The starting design is a 77-residue minibinder whose two helices, joined by a short loop, lie against an HhH-GPD domain-containing protein from Bacillota.

Target sequence: MEEINKKQIYYLLISTIFHQSQNTNTTLQNSLKLVEELEKKNYVCTERELTDLFYKQVIKHRFPNKMIDYLDSMFDTLKYDFKDINNVFQVTNFIELKNNLLKFKGIGEHKAQICILKYMILQGKSIDIDDYDQMLNNCCSLDETLFREIEIIKKLSTRNTI

Starting binder sequence: MSKKELKKEIAKLEAERDYYANLFQAVQKALFHVARTGDPDDPKAVKLFKDLMKELKILLKKYKKYKKKAEKLRAKL

Structure prediction before any mutation:
């Protein structure tokens, strides 16, 4: 139960890329839908296939062309820099994880730190108070939406069927 | 203030810093537990989550206060 599966890791990465300043619930639902579509394709998706998903309204986003670009870049980064998405997250410290996340187009310091917080909560791991201080300065909007987001990610470990 | 008096005051400030660091760890553990095991549709769980987040932010602020004060005095040694 404390082990994070491939679907959950893809959701963490994709939702971080998808983050926007508007309705968090809509962003979470669209991220979940995209992860479901990618799972059908065994997480291999061409730029044309991504374009189809957004233009045919299967996946809704405020900035679809930007997201297509970021997601296409995500697959290149995973392929060439990490070989396996697990290598992004299987590291020993906060700084190393942050540096890995920063290699993804569309992920800056703020988004990376939120992603790390979610990952550590899911893992049941403590964050050192000085590292948490850095994150709180950039995550001053920590609120109950995080609680719902953790629940969504948890459900991905039990929704491998259908 | 003498070096002896400075070191005594620094030790007092670092004891306060460490007190709040320990409380922070305990509250963080509780917050992460609620986040992992709670139901976000349950108003009592949401309230507990919010209260723990509020407490965590307060403890971090107090930790930083005493950390900064101790560092300022250490610069005078």
């Amino acid at each position: 139960m404390e082990e994070i599966n491939k679907k959950q890791i893809y959701y963490l990465l994709i939702s971080t890329i998808f983050h926007q300043s508007q309705n968090t619930n809509t962003t979470l639902q669209n991220s979940l839908k995209l992860v479901e579509e990618l799972e059908k394709k065994n997480y291999v998706c061409t730029e044309r296939e991504l374009t189809d998903l957004f233009y045919k309204q299967v996946i809704k986003h405020r900035f679809p062309n930007k997201m297509i670009d970021y997601l296409d870049s995500m697959f290149d980064t995973l392929k060439y820099d990490f070989k396996d998405i697990n290598n992004v997250f299987q590291v020993t410290n906060f700084i190393e994880l942050k540096n890995n996340l920063l290699k993804f187009k569309g992920i800056g310091e703020h988004k990376a730190q939120i992603c790390i917080l979610k990952y550590m909560i899911l893992q049941g791991k403590s964050i050192d108070i000085d590292d948490y201080d850095q994150m709180l300065n950039n995550c001053c909007s920590l609120d109950e939406t995080l609680f719902r987001e953790i629940e969504i990610i948890k459900k991905l470990s039990t929704r491998n069927t259908i | 203030m003498s070096k002896k008096e400075l070191k005594k005051e620094i030790a007092k400030l670092e004891a306060e810093r460490d007190y709040y660091a320990n409380l922070f760890q305990a509250v963080q553990k509780a917050l992460f537990h609620v986040a992992r095991t709670g139901d976000p549709d349950d108003p009592k769980a949401v309230k507990l989550f919010k209260d723990l987040m509020k407490e965590l932010k307060i403890l971090l602020k107090k930790y930083k206060k005493y950390k900064k004060k101790a560092e300022k005095l250490r610069a005078k040694l």

On the binder's first helix, F24 rests against target I129 and Y132, Q28 hydrogen-bonds to the I127 backbone, and F32 covers a patch around L117 and I121. In the binder's loop, P40 sits against target F147 and D41 forms a salt bridge with R148. The second helix brings V46 and F49 to target F147, K64 to D133, and K67 to D130.

All structures and binding effects here are computed, and none has been tested by experiment. Edits always name binder residues, and each trial is compared with the working design, the best so far.

## Trial 1: T37Q and P40Q

T37Q with P40Q is computed to be unfavorable. Q40 keeps proline's neighbors and hydrogen-bonds to target E151, but the backbone hydrogen bond to R148 disappears, as does binder D41's salt bridge. Position 37 remains marginal. Proline's rigid ring may help hold the loop against R148.

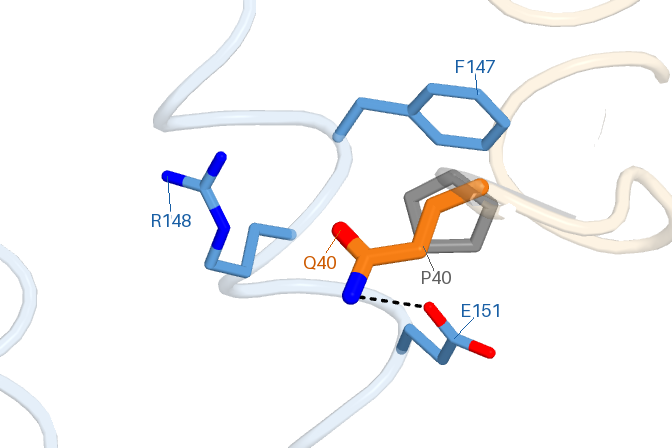
P40Q beside target F147, R148 and E151, with the old side chain gray, the new one orange and target residues blue. Here and below, any dashes link polar atoms that lie close in one sampled model; only those that persist from model to model count as bonds in the text.

## Trial 2: F32Y and K57Y

With F32Y and K57Y, computed binding is about unchanged, and neither is kept. Y32 retains target I121 and trades L117 and I127 for M120, G124 and a hydrogen bond to the K125 backbone. Y57 makes no lasting contact, where lysine made little. The patch seems to accept a hydroxyl on the ring.

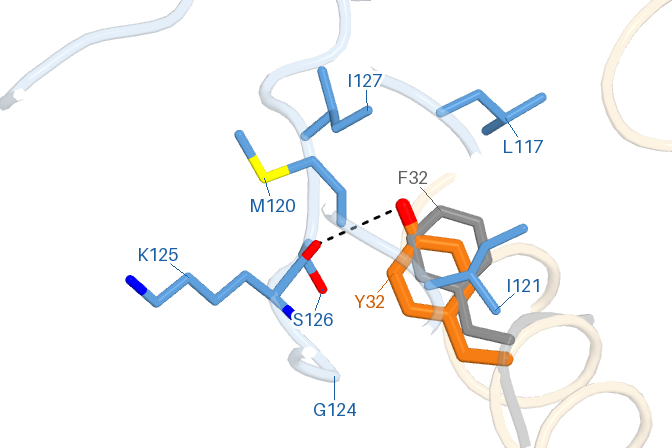
F32Y among target L117, M120, I121, K125 and I127.

## Trial 3: F24M and K57D

The calculation disfavors F24M with K57D. M24 still reaches target Y132 but loses I129, as does binder L60, while D57 stays clear of the target. A flexible methionine may cover this hydrophobic surface less well than a broad ring.

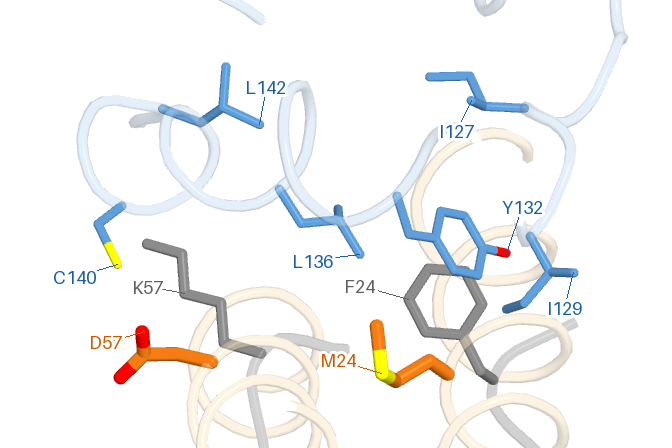
F24M and K57D near target I129, Y132, L136 and C140.

## Trial 4: A21V and R36L

A21V with R36L is computed to be roughly neutral and is set aside. Position 21 only grazes target I129 either way. L36 loses arginine's hydrogen bond to the I121 backbone but lies against I121 and L122, and its own backbone still bonds to K154. Nonpolar contact may compensate.

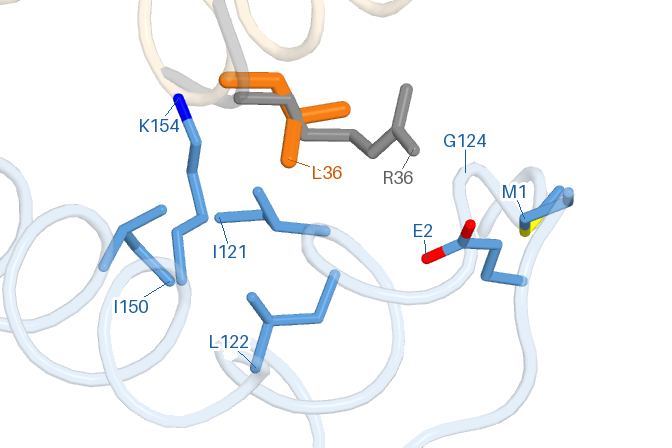
R36L near target I121, L122, G124 and K154.

## Trial 5: V46L and K67R

Computed binding goes up with V46L and K67R, and both enter the working design. On the second helix, the longer L46 shifts from target F147 to E144, while R67 preserves the salt bridge with D130. Leucine generally suits helices better than valine, and arginine offers a broader charged group, but the contacts do not clearly explain the gain.

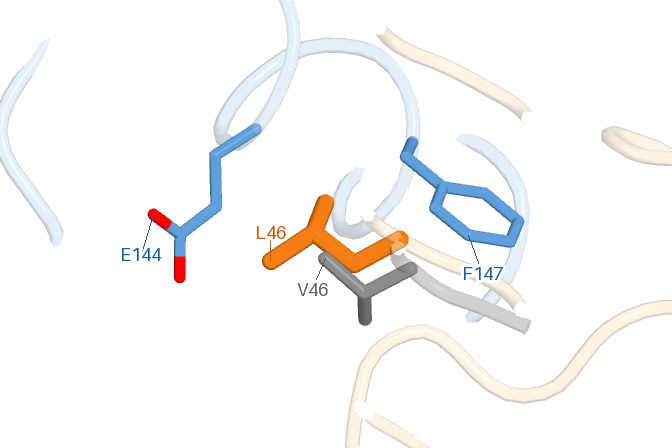
V46L beside target E144 and F147.

## Trial 6: V34F and R36Q

V34F together with R36Q is disfavored by the calculation. F34 reaches target F147, which valine hardly met. Q36 hydrogen-bonds to the I121 backbone but no longer lies along I121 and G124. Since leucine was tolerated here, lost nonpolar contact may matter more than lost charge, though F34 could also be responsible.

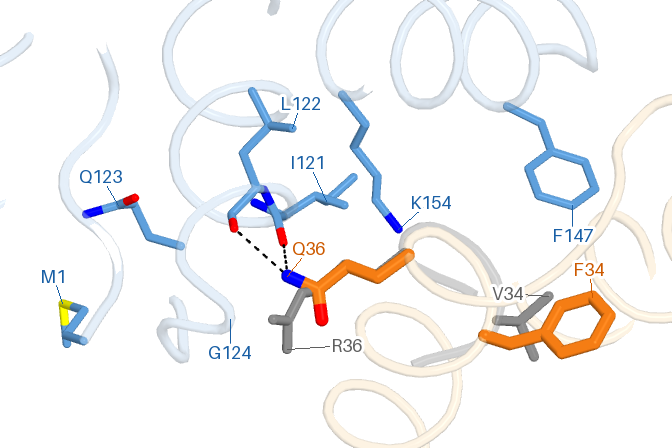
R36Q and V34F with target I121, G124, F147 and K154.

## Trial 7: F32E and K50E

F32E with K50E is computed to be strongly unfavorable. E32 loses target L117, M120 and K125 and places a carboxylate against nonpolar I121. E50, on the second helix, puts a negative charge near target E144. Both the cost of stripping water from a charge and the repulsion between acids could contribute.

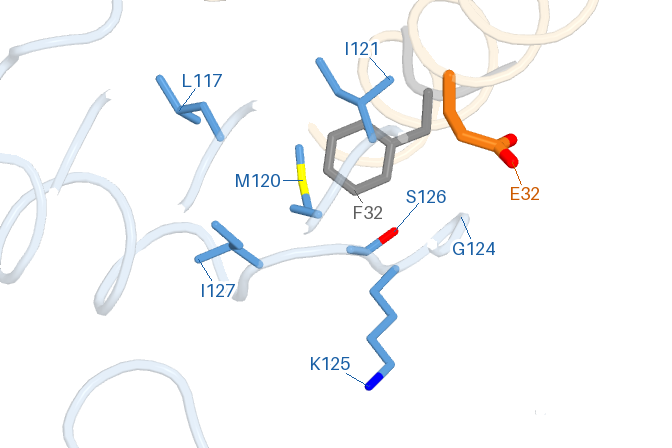
F32E among target L117, M120, I121, G124 and K125.

## Trial 8: P40K and R67Y

Under P40K and R67Y, computed binding goes down sharply. K40 touches target E151 but leaves F147 and R148, and binder D41 again loses its salt bridge. Uncharged Y67 gives up the pairing with target D130. The design is thus probably loosened at two distant sites.

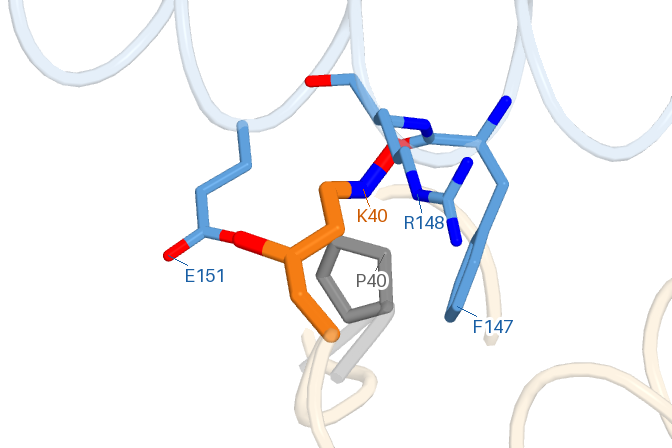
P40K beside target F147, R148 and E151.

## Trial 9: F24M and Q28G

The calculation strongly disfavors F24M with Q28G. M24 keeps target I129 but loses Y132 and L136. Glycine removes the side chain that lay along S126, I127 and Y132 and bonded to the I127 backbone, leaving only a main-chain bond to Y132. The drop exceeds that of the earlier F24M pair, suggesting a cost from G28, which may also weaken the helix.

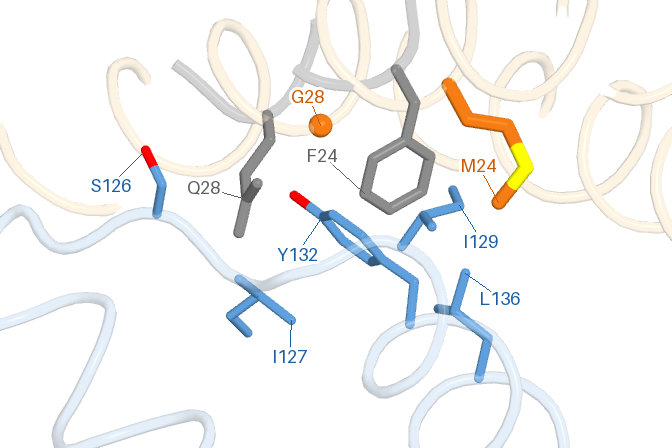
F24M and Q28G near target S126, I127, I129, Y132 and L136.

## Trial 10: K54R and Y63H

K54R with Y63H is computed to be unfavorable. Position 54 makes no consistent target contact in either form. The shorter H63 stays against target I129 but loses the hydrogen bond to D130, and binder R67's salt bridge to D130 also goes. Tyrosine's reach may help organize this polar cluster.

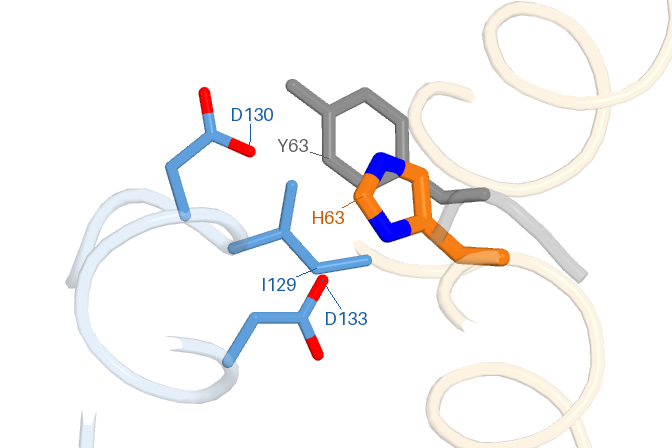
Y63H near target I129, D130 and D133.

## Trial 11: M53A and K64R

The calculation favors M53A with K64R, and both are carried forward. In the working design K64 only brushes target D133, whereas R64 lies against it and forms a salt bridge. The small A53 makes little contact, but binder L31 and F49 now reach target L142. Better charge pairing, a closer fit, or both may account for the gain.

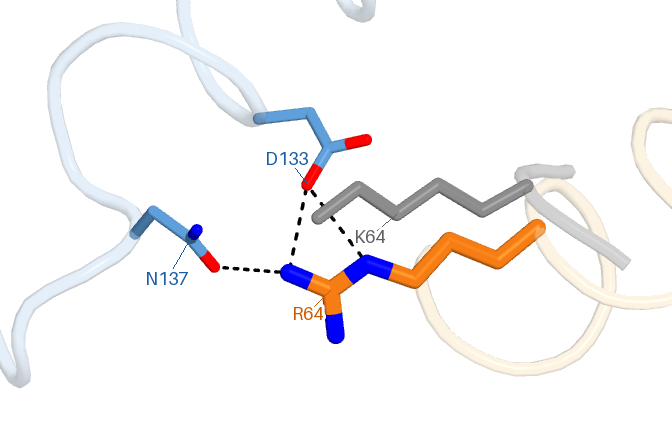
K64R beside target D133 and N137.

## Trial 12: F32I and F49Y

Computed binding holds about steady with F32I and F49Y, so the working design stands. I32 keeps target I121 and exchanges L117 and I127 for M120, G124 and S126. Y49 retains phenylalanine's contacts and adds a hydrogen bond to the D143 backbone. Position 32 apparently does not require a ring.

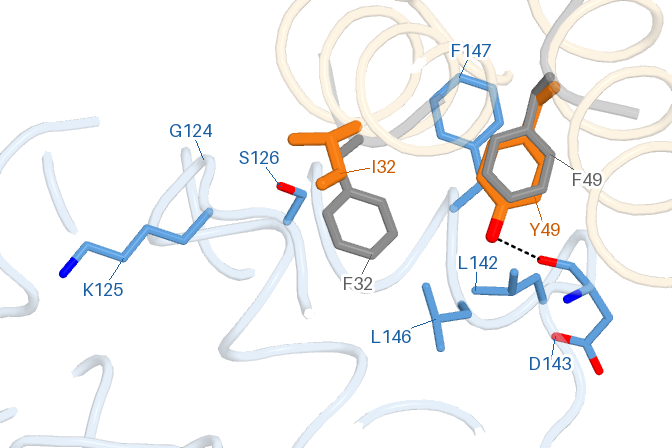
F32I and F49Y with target G124, S126, L142, D143 and F147.

## Trial 13: F32I and R67K

F32I paired with R67K is computed to be about neutral and is not adopted. I32 sits as in the previous trial. K67 keeps the salt bridge to target D130 but lacks the one arginine now makes to D133. A positive charge at D130 may be sufficient.

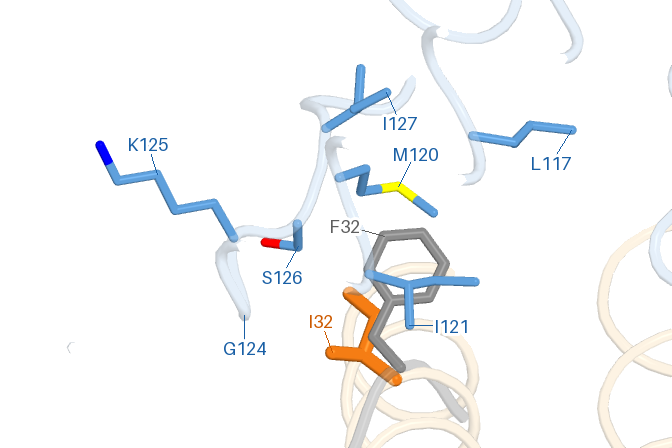
F32I among target L117, M120, I121, G124, S126 and I127.

## Trial 14: Q25D and R67K

With Q25D and R67K, computed binding goes down. The contacts do not show why: K67 pairs with both target D130 and D133, and position 25 still only skims S126. Because R67K was tolerated in the previous pair, suspicion falls on D25, since aspartate is a poor helix former.

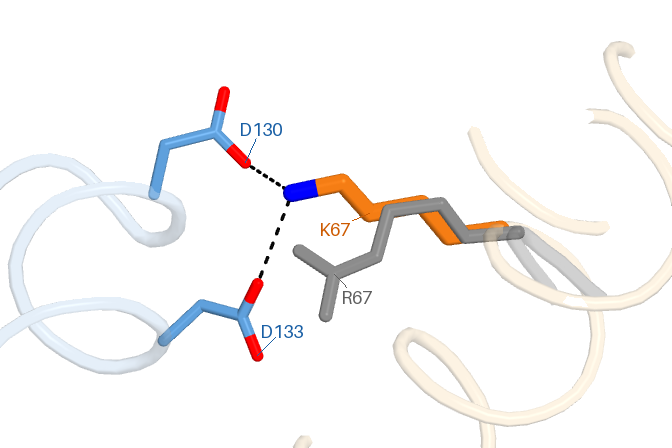
R67K beside target D130 and D133.

## Trial 15: F49Y and L59H

The calculation is nearly indifferent to F49Y with L59H, and neither is retained. Y49 again lies against target L142, D143 and F147 and bonds to the D143 backbone, while position 59 stays off the interface. The new bond may merely repay the hydroxyl's lost contact with water.

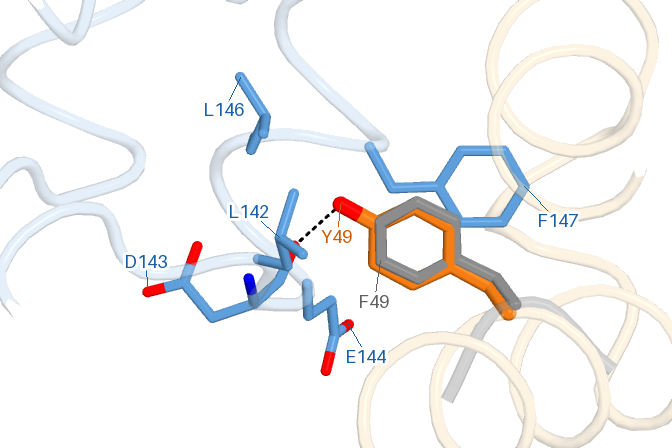
F49Y near target L142, D143 and F147.

## Trial 16: D41E and L56W

D41E with L56W is disfavored by the calculation. E41 preserves the salt bridge with target R148. W56 extends beyond target Y132 to L117 and L142, but binder F32 loses L117, and Q28 no longer nestles against S126 and I127. The bulky indole may gain its contacts by displacing the first helix.

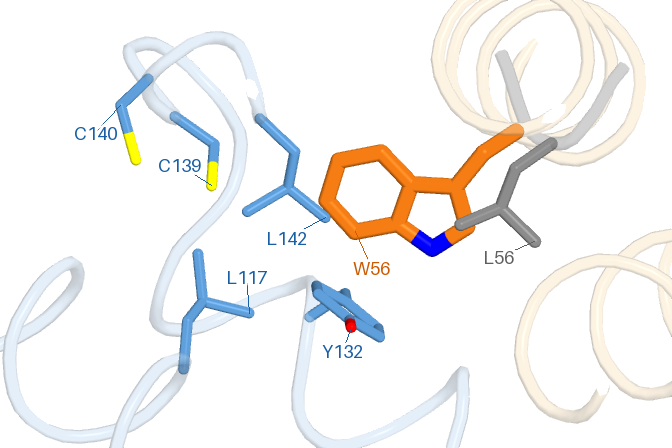
L56W among target L117, Y132 and L142.

## Trial 17: Q28N and A35I

Computed binding goes down steeply with Q28N and A35I. One methylene shorter than glutamine, N28 loses target S126 and I127, including the backbone hydrogen bond. I35 adds target F147 and I150 to alanine's contact with I121, yet binder K50 loses its salt bridge to E144. Too little reach at 28 and too much bulk at 35 are both plausible causes.

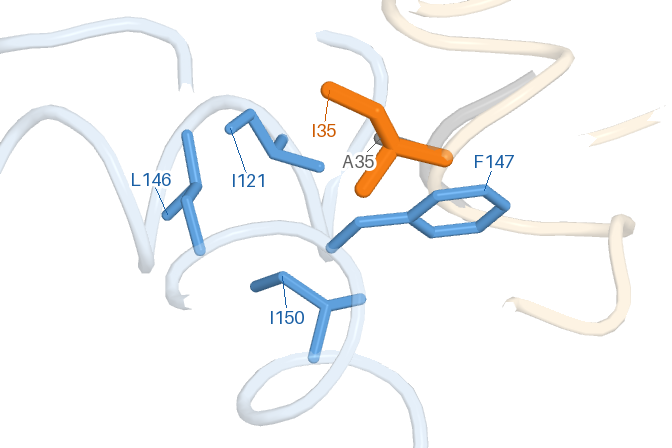
A35I near target I121, F147 and I150.

## What the target wants

The best design carries V46L, M53A, K64R and K67R. It is computed to be far more favorable than the start, and its interface is predicted with confidence.

Final binder sequence: MSKKELKKEIAKLEAERDYYANLFQAVQKALFHVARTGDPDDPKALKLFKDLAKELKILLKKYRKYRKKAEKLRAKL

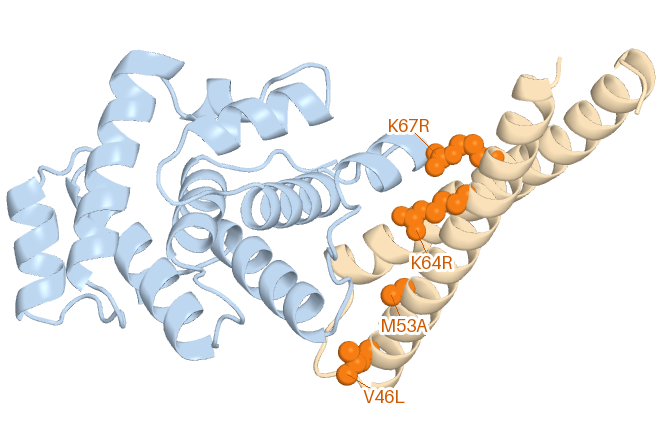
The final complex, with the target pale blue, the binder pale orange and side chains that differ from the start as orange spheres.

Because the edits came in pairs, preferences at single positions are inferences. The predictions favor a largely hydrophobic core: binder F24 against target I129 and Y132, phenylalanine, tyrosine or isoleucine at 32 against I121, and an aromatic ring at 49 against L142 and F147. Position 36 accepts arginine or leucine, both offering nonpolar contact with I121. The favored design also has leucine at 46 and a small alanine at 53.

Around that core, the predictions favor binder Q28 for reaching the target's I127 backbone, and P40 with an acidic residue at 41 facing R148. The target's acidic D130 and D133 are best met by binder Y63, arginine at 64, and arginine or lysine at 67.

The changes to avoid, judging from the disfavored pairs, are acids at binder positions 25, 32 and 50, shorter side chains at 28 and 63, methionine at 24, replacing P40, and removing the charge at 67. Extra bulk at 34, 35 or 56 also warrants caution: each makes new contacts, yet appears only in designs with weaker predicted binding.